Designing a minibinder for canopy homolog 2

The target is protein canopy homolog 2, isoform X4, from the fish Myxocyprinus asiaticus; the sequence used may represent a single domain.

Target sequence: MNRTPSCRALVDEMEWAISQIDPKKIIQTGSFRINPDGSQSVREVPFARSEGHLLELMEEVCEKMKDYGERVDPTTNRKTYVRHTSRDGTAMDLSDVAFDSRVNSSLKFACETIVEQHEDEIIEFFAHETDNVKDKLCSKRTADENTLRDHEEGLHQDVD

The site is helical and rich in acidic side chains. The binder has 74 residues and three helices.

Starting binder: RGRRRVMRLAEYYDITSSEAKELMELFSQLQVARQRGEGGREEYEALREKLRRLRRRIRERHRARQKEKKKKKQ

A model of the two together, with the target as the first chain:
């Protein structure tokens, strides 16, 4: 199975999960700083895009693949993957979407492979609010190719 | 690899030596099961479940300790 559809769903689910977190929520890092008066204060950072939170999201995100169905474009035979419910509660036309546990398992396995292989890159992208994460992480040359990232990016500069 | 993932988790959580060893073993076993493809799928899923349970235990212990620290500051 091509990993690109699972990669795009992975990014969608990560972005959604982050968006549901109160941006004012903080987490203590277990480190501290010494104030000018000699007192100590615990170092605190925003929770939503913290590496600890992103690691936990990445551990659970691939379970979301069970919520996806497969749509085949009858003109191009391209396969796309859609959730069976919308994010905003609006009705969705799912008449051309098939829900198959084998497809869900394949999406989940591909998702887990991507997470294992690209952990550092995923954390970097989401911690820094990188634009166009789908294109940067999930392009065929990034997800399927065995080439160096620098060479791959140089070949497709106009995609940005 | 699995060692780097354990070190990254240890930066944010109190992980015992026993838990770190178990995580290392699980990450290694998952890698092997994944490479076997379809033939290793059931073992892979069982290992993923074990990993999820272990990480949940570590996370919940961390959350409880952070909650206790907040109460002492009040």
């Amino acid at each position: 199975m091509n990993r690109t559809p699972s990669c795009r769903a992975l990014v969608d689910e990560m972005e959604w999960a982050i968006s549901q977190i109160d941006p004012k929520k903080i987490i203590q890092t277990g480190s501290f700083r010494i104030n000018p008066d000699g007192s100590q204060s615990v170092r605190e950072v925003p929770f939503a895009r913290s590496e600890g939170h992103l690691l936990e999201l990445m551990e659970e995100v691939c379970e979301k693949m069970k919520d996806y169905g497969e749509r085949v474009d009858p003109t191009t035979n391209r396969k796309t993957y859609v959730r069976h419910t919308s994010r905003d509660g609006t009705a969705m036309d799912l008449s051309d979407v098939a829900f198959d546990s084998r497809v869900n398992s394949s999406l989940k396995f591909a998702c887990e492979t991507i997470v294992e292989q690209h952990e550092d890159e995923i954390i970097e992208f989401f911690a820094h609010e990188t634009d166009n994460v789908k294109d940067k992480l999930c392009s065929k040359r990034t997800a399927d190719e065995n080439t160096l990232r620098d060479h791959e990016e140089g070949l497709h500069q106009d995609v940005d | 690899r699995g060692r780097r993932r354990v070190m990254r988790l240890a930066e944010y959580y109190d992980i015992t030596s026993s838990e770190a060893k178990e995580l290392m073993e699980l990450f290694s076993q998952l890698q092997v099961a994944r490479q076997r493809g379809e033939g290793g799928r059931e073992e892979y899923e069982a290992l993923r479940e074990k990993l999820r349970r272990l990480r949940r235990r570590i996370r919940e212990r961390h959350r409880a300790r952070q909650k206790e620290k907040k109460k002492k500051k009040q």

Every verdict on binding is a prediction drawn from a modelled interface, so neither structures nor outcomes are measurements.

Initially, binder helix 1 lies against target Leu55, Glu119, Asp120 and Ile123. Helix 2 reaches target Phe109 and Thr113, while helix 3 runs from target Phe109 and Glu112 to Glu56, Glu59 and Glu60. Each mutant is made from, and compared with, the incumbent, meaning the best design so far. All mutations are in the binder, and they carry forward only when a mutant becomes the incumbent.

1. What does Lys72Arg, near the end of helix 3, do? Prediction: Affinity is expected to stay about the same. Neither side chain keeps a steady contact with the target, so this exchange of positive residues probably has little to act on. The starting design remains the incumbent.

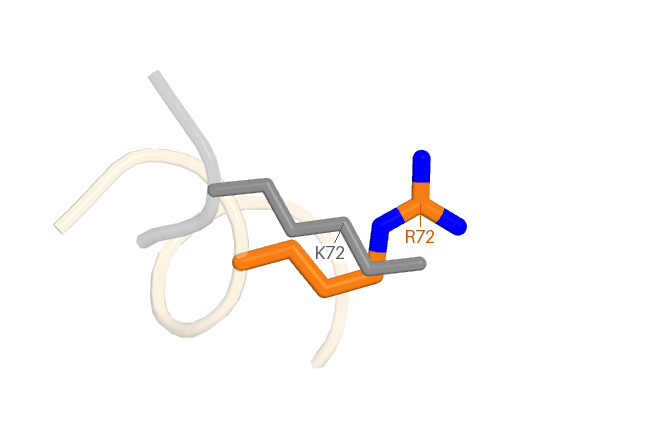
Lys72Arg is shown with the old side chain gray and the new one orange; target residues are blue in close-ups, but none is near enough to appear here. Each close-up shows one of several predicted models, with close polar atoms joined by dashes; the discussion ignores those that don't recur across predictions.

2. How does helix 3 take Tyr44Asp with Leu51Met? Prediction: The mutant is predicted to bind worse. Tyr44 rests against target Phe109 and Glu112 and hydrogen-bonds to the latter, whereas Leu51 only grazes target Glu59. The mutant cannot be placed reliably. Aspartate beside a target glutamate may be repelled, but its effect cannot be separated from the methionine's.

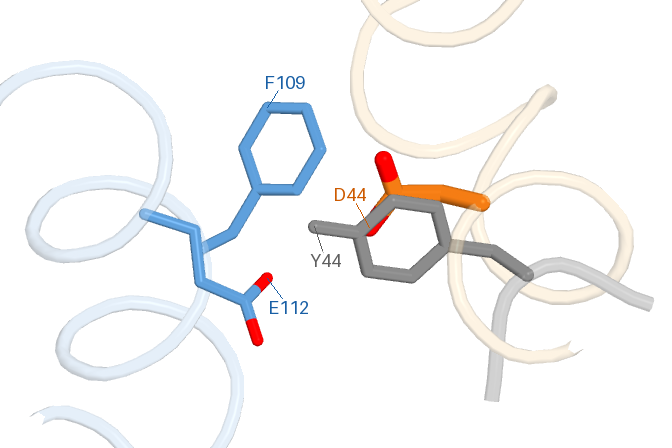
Tyr44Asp is shown with target Phe109 and Glu112.

3. What follows from Arg5Gln in helix 1 and Arg55Met in helix 3? Prediction: This pair comes out behind in the prediction. Arg5 forms a salt bridge with target Glu119; Arg55 forms one with target Glu59 and hydrogen-bonds to the backbone of target Leu55. Neutral replacements cannot keep those charge pairs, a plausible cost, although the mutant's position is too uncertain to confirm it.

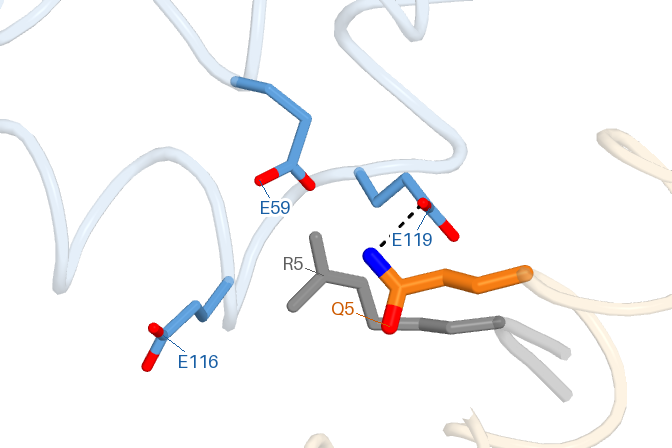
Arg5Gln is shown with target Glu59, Glu116 and Glu119.

4. Does Tyr13Phe in helix 1, with Arg52Glu in helix 3, change anything? Prediction: The computed affinity hardly moves. Phe13 still leans on target Glu56 but lacks tyrosine's hydrogen bond to it. Arg52 only brushes target Glu59, while Glu52 sits near the like charges of target Glu63 and Glu112. Meanwhile, binder Glu45 no longer lies close to target Glu112, so costs and relief may cancel.

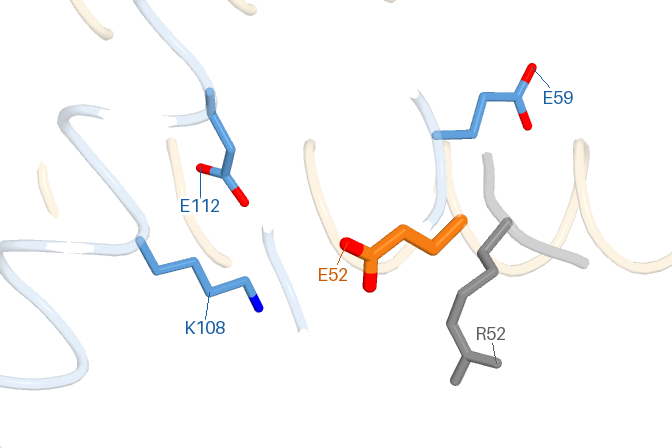
Arg52Glu is shown with target Glu59, Lys108 and Glu112.

5. What happens when helix 1 carries Arg5Gly and Arg8Glu? Prediction: The mutant comes out roughly level in the prediction. In the incumbent, Arg5 pairs with target Glu119, and Arg8 bridges target Glu51, Glu119 and Asp120 while lying against Leu55 and Ile123. The mutant docks differently. Gly5 makes scant contact, and Glu8 meets target Ile27, Thr29 and Ser50, hydrogen-bonding to Thr29 and the backbone of Glu51 and Gly52. These contacts may compensate, so the tie does not show that the original arrangement can spare its arginines.

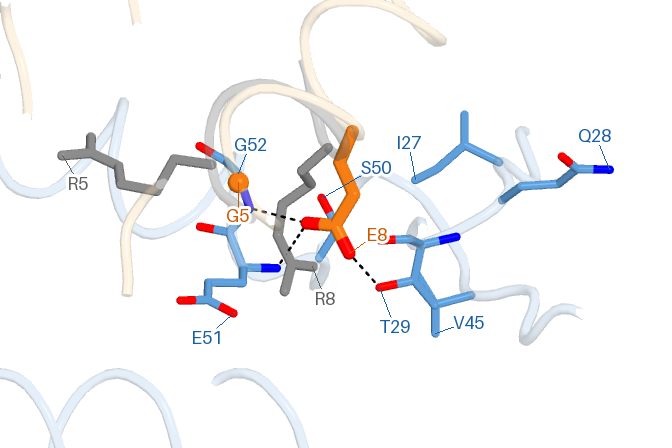
Arg8Glu and Arg5Gly are shown near target Ile27, Thr29, Ser50, Glu51 and Gly52, with the old binder overlaid on the new pose.

6. How do Arg34Val in helix 2 and Arg55Met in helix 3 fare? Prediction: They leave predicted affinity about where it is. The binder shifts, and position 34 trades target Phe109 and Thr113 for Glu116. Met55 only skims target Glu59, and binder Arg48 loses its salt bridge to target Glu116. Binder Tyr12 gains contact with target Thr29, but the contacts do not clearly explain why the losses cost so little.

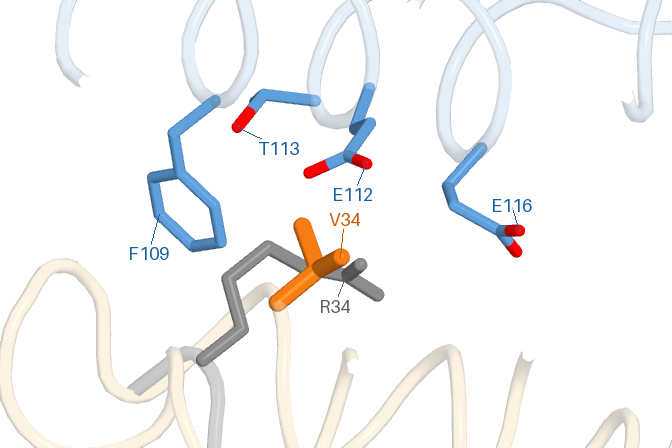
Arg34Val is shown with target Phe109, Glu112, Thr113 and Glu116.

7. What is the effect of Arg8Leu in helix 1 with Gln66Arg in helix 3? Prediction: The combination is expected to reduce affinity. No dependable placement emerges. Leucine could suit target Leu55 and Ile123, but it cannot replace Arg8's salt bridges. Since Gln66 scarcely reaches target Gln28, position 8 is the likelier cause, though it is not tested alone.

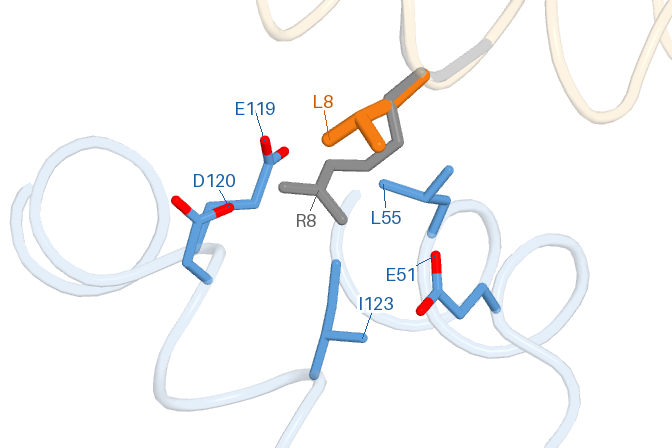
Arg8Leu is overlaid on the earlier pose beside target Glu51, Leu55, Glu119, Asp120 and Ile123.

8. Where do Arg5Asp in helix 1 and Arg59Lys in helix 3 leave the design? Prediction: It comes out far behind in the prediction. The mutant's contacts are uncertain, but aspartate would put negative charge where Arg5 pairs with target Glu119. Lysine stays positive, yet may not span target Glu56 and Glu60 as arginine's broader tip does. Either change could contribute.

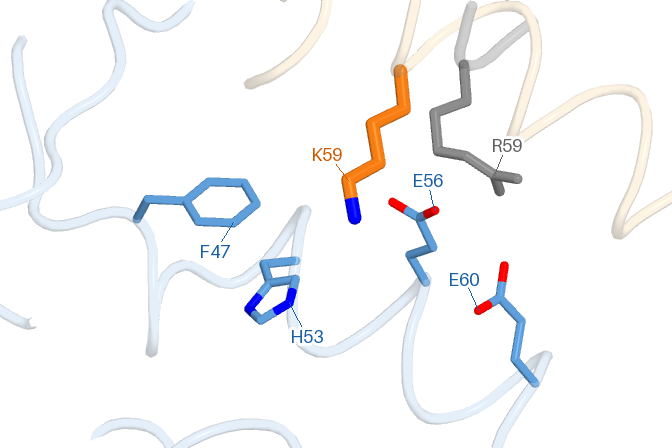
Arg59Lys is shown with target Phe47, His53, Glu56 and Glu60.

9. What does Tyr44Leu do in helix 3? Prediction: Predicted affinity is much higher. Leu44 keeps the contact with target Phe109 and gives up tyrosine's packing and hydrogen bond with Glu112. Elsewhere, binder Arg5 gains a hydrogen bond to the backbone of target Glu116, binder Arg59 pairs with target Glu59, and binder Glu45 is no longer near target Glu112. A compact nonpolar side chain may let the whole interface settle, as the aspartate tried earlier presumably could not. This mutant becomes the incumbent.

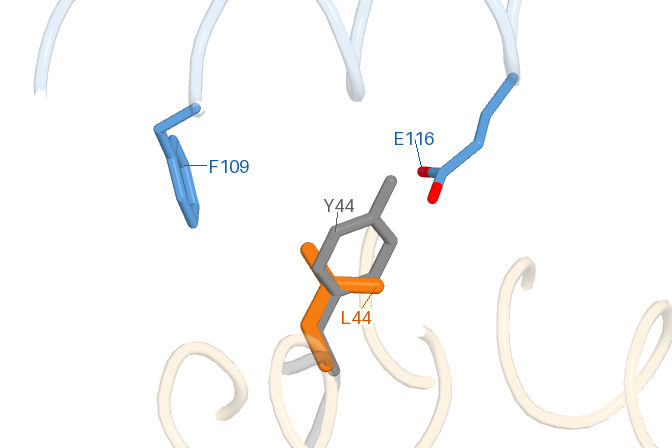
Tyr44Leu is shown with target Phe109 and Glu116, with the old binder overlaid on the new pose.

10. How does this incumbent respond to Arg8Asp in helix 1 and Arg59Lys in helix 3? Prediction: The mutant is predicted to bind far worse. In the incumbent, Arg8 bridges target Glu51 and Asp120, and Arg59 pairs with target Glu59. The mutant finds no convincing arrangement. A short acid among target acids is a likely liability, with no sign of the alternative docking seen with Glu8, but Lys59 may share the blame.

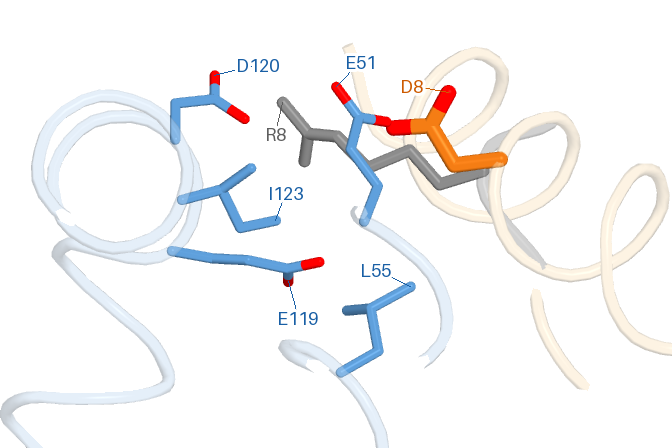
Arg8Asp is overlaid on the earlier pose beside target Glu51, Leu55, Glu119, Asp120 and Ile123.

11. What about Arg5Met and Arg8Gln, both in helix 1? Prediction: Predicted affinity is much lower. The binder sits differently, with Met5 against target Gly52 and Leu55, and Gln8 touching target Ile27 and hydrogen-bonding to the Gly52 backbone. These neutral contacts apparently cannot repay the arginines' lost salt bridges to target Glu51, Glu119 and Asp120.

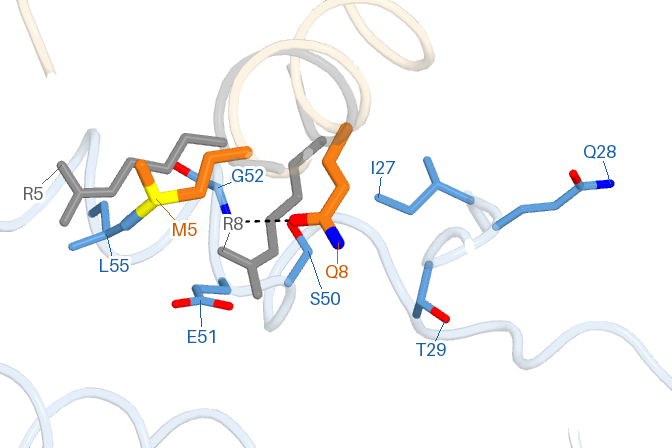
Arg8Gln and Arg5Met are shown near target Ile27, Gly52 and Leu55, with the old binder overlaid on the new pose.

12. What comes of Leu30Arg and Arg34Phe in helix 2? Prediction: Together they are expected to enhance affinity greatly. In the incumbent, Leu30 hardly reaches target Glu116, while Arg34 forms a salt bridge with it. Arg30 takes over that bridge, and Phe34 lies against target Thr113 and Gln117. As the binder shifts, its Gln31 hydrogen-bonds to target Gln117 and its Tyr12 meets target Leu55. The pair seems to preserve a charge match while adding aromatic packing, though neither mutation can be credited alone. Both carry forward in the new incumbent.

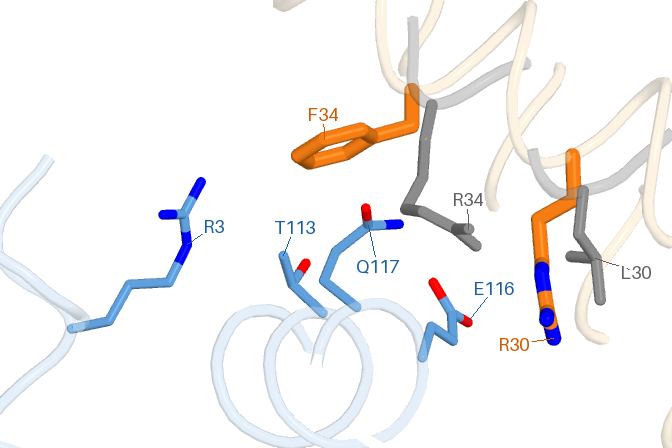
Arg34Phe and Leu30Arg are shown with target Arg3, Thr113, Glu116 and Gln117.

13. How does helix 1 take Arg5Gln with Leu9Arg? Prediction: This mutant comes out far behind in the prediction. Arg5 holds target Glu119 and the backbone of Glu116, whereas Leu9 has no lasting contact. The mutant's placement is unreliable. Its net charge is unchanged, which suggests that the location of a positive charge matters.

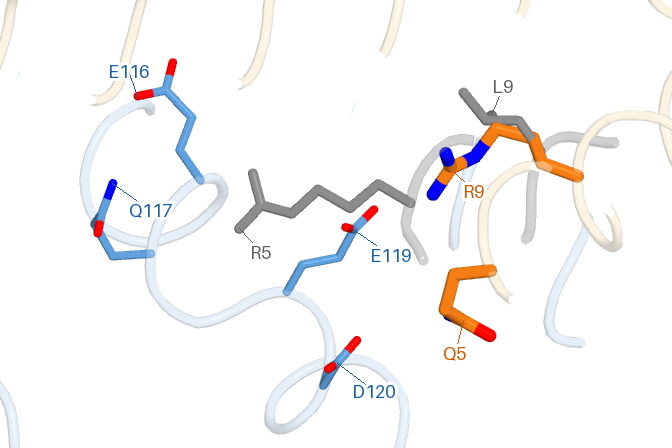
Arg5Gln and Leu9Arg are overlaid on the earlier pose beside target Glu116, Gln117, Glu119 and Asp120.

14. What does Arg5Gln do by itself? Prediction: It is expected to reduce affinity. Gln5 hydrogen-bonds to target Glu119, but the salt bridge and the bond to the backbone of target Glu116 are gone. This isolates position 5 and suggests that arginine's charge and reach both help. The drop is milder than with Leu9Arg added, so Arg9 offers no rescue in that setting.

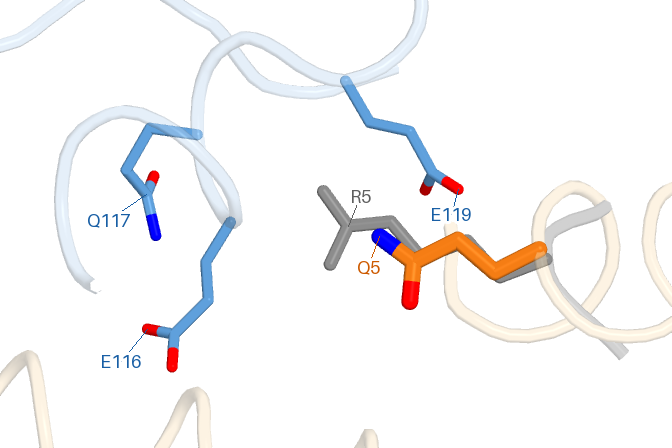
Arg5Gln is shown with target Glu116, Gln117 and Glu119.

15. What results from Leu9Arg in helix 1 with Arg55Met in helix 3? Prediction: The mutant is predicted to bind better. Unlike Leu9, Arg9 engages the target, lying along Leu55 and bridging Glu59 and Glu119. Met55 still touches target Glu59 without arginine's salt bridge. Binder Arg59 gains a bridge to target Glu56, while binder Tyr12 loses contact with target Glu51 and Leu55. With Arg5 present, Arg9 may usefully assume the charge pairing that position 55 surrenders, though the gain belongs to the pair. This mutant becomes the incumbent.

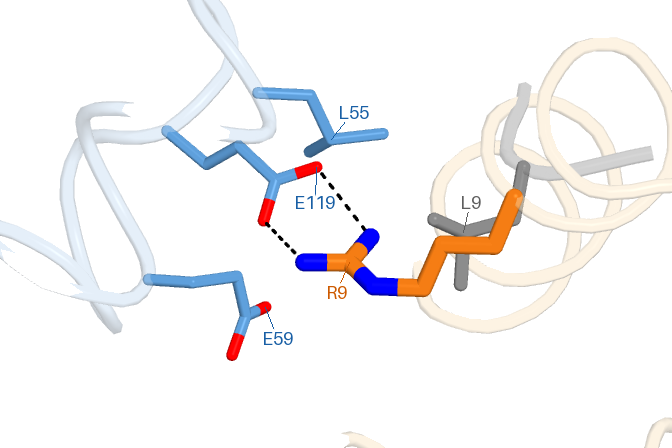
Leu9Arg is shown with target Leu55, Glu59 and Glu119.

16. How do Phe34Tyr in helix 2 and Met55Phe in helix 3 fare? Prediction: Predicted affinity is far lower. Tyrosine adds a hydroxyl where Phe34 meets target Thr113 and Gln117, and a rigid ring replaces flexible methionine beside target Glu59. Either might fit poorly, but without a trustworthy placement the contacts cannot settle the cause.

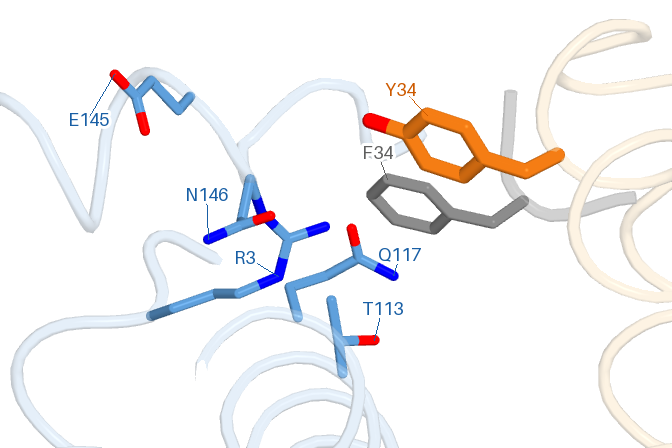
Phe34Tyr is overlaid on the earlier pose beside target Arg3, Thr113, Gln117, Glu145 and Asn146.

17. What is the effect of Arg5Asn in helix 1 with Glu38Asn in helix 3? Prediction: The pair is expected to reduce affinity sharply. Arg5 reaches target Glu119 and the backbone of Glu116, while Glu38 has no consistent target partner. The mutant's position is unresolved. Asparagine may be too short to stand in for Arg5, although an effect from position 38 cannot be excluded.

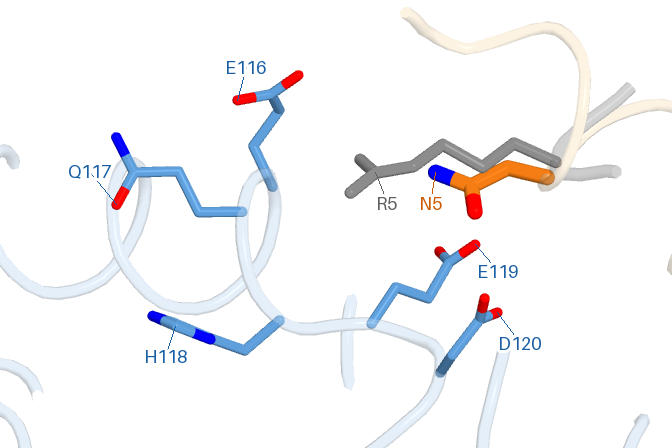
Arg5Asn is shown with target Glu116, Gln117, His118, Glu119 and Asp120.

The best design overall is mutant 15, which carries Leu9Arg, Leu30Arg, Arg34Phe, Tyr44Leu and Arg55Met. It is predicted to bind far better than the start, and its interface is modelled with confidence.

Final binder: RGRRRVMRRAEYYDITSSEAKELMELFSQRQVAFQRGEGGREELEALREKLRRLMRRIRERHRARQKEKKKKKQ

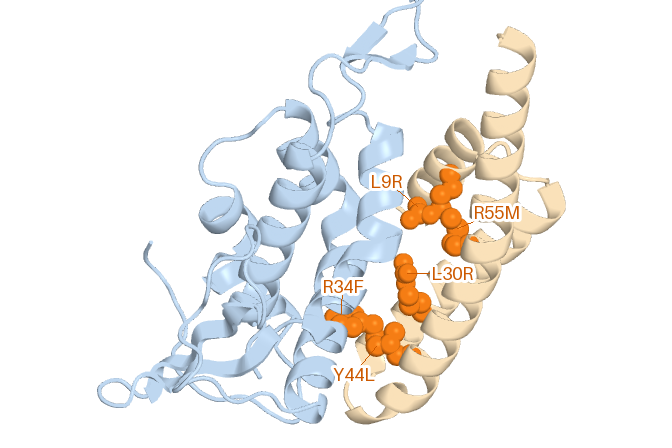
The final complex is shown with the target pale blue, the binder pale orange and the side chains that differ from the start as orange spheres.

For this target, the predictions favor long, positive side chains aimed at particular acids. On binder helix 1, Arg4, Arg5, Arg8 and Arg9 together engage target Glu51, Glu59, Glu119 and Asp120, with Arg8 and Arg9 also covering target Leu55. Arg5 has the most direct support, while Arg9 is favored alongside Met55 with Arg5 retained. Binder Arg30 pairs with target Glu116, Arg48 with target Glu112 and Glu116, and Arg59 with target Glu56 and Glu60.

Among these charges, the predictions favor well-fitted nonpolar groups: a compact Leu44 against target Phe109, Phe34 (introduced with Arg30) against target Thr113 and Gln117, and a flexible Met55 beside target Glu59. Binder Tyr12 and Tyr13 add packing around target Glu56. The predictions generally disfavor neutral or acidic replacements at binder positions 5 and 8, the only tie coming with a different docking. On the weaker evidence of paired mutations, they also argue against binder Asp44, Lys59, and Tyr34 combined with Phe55.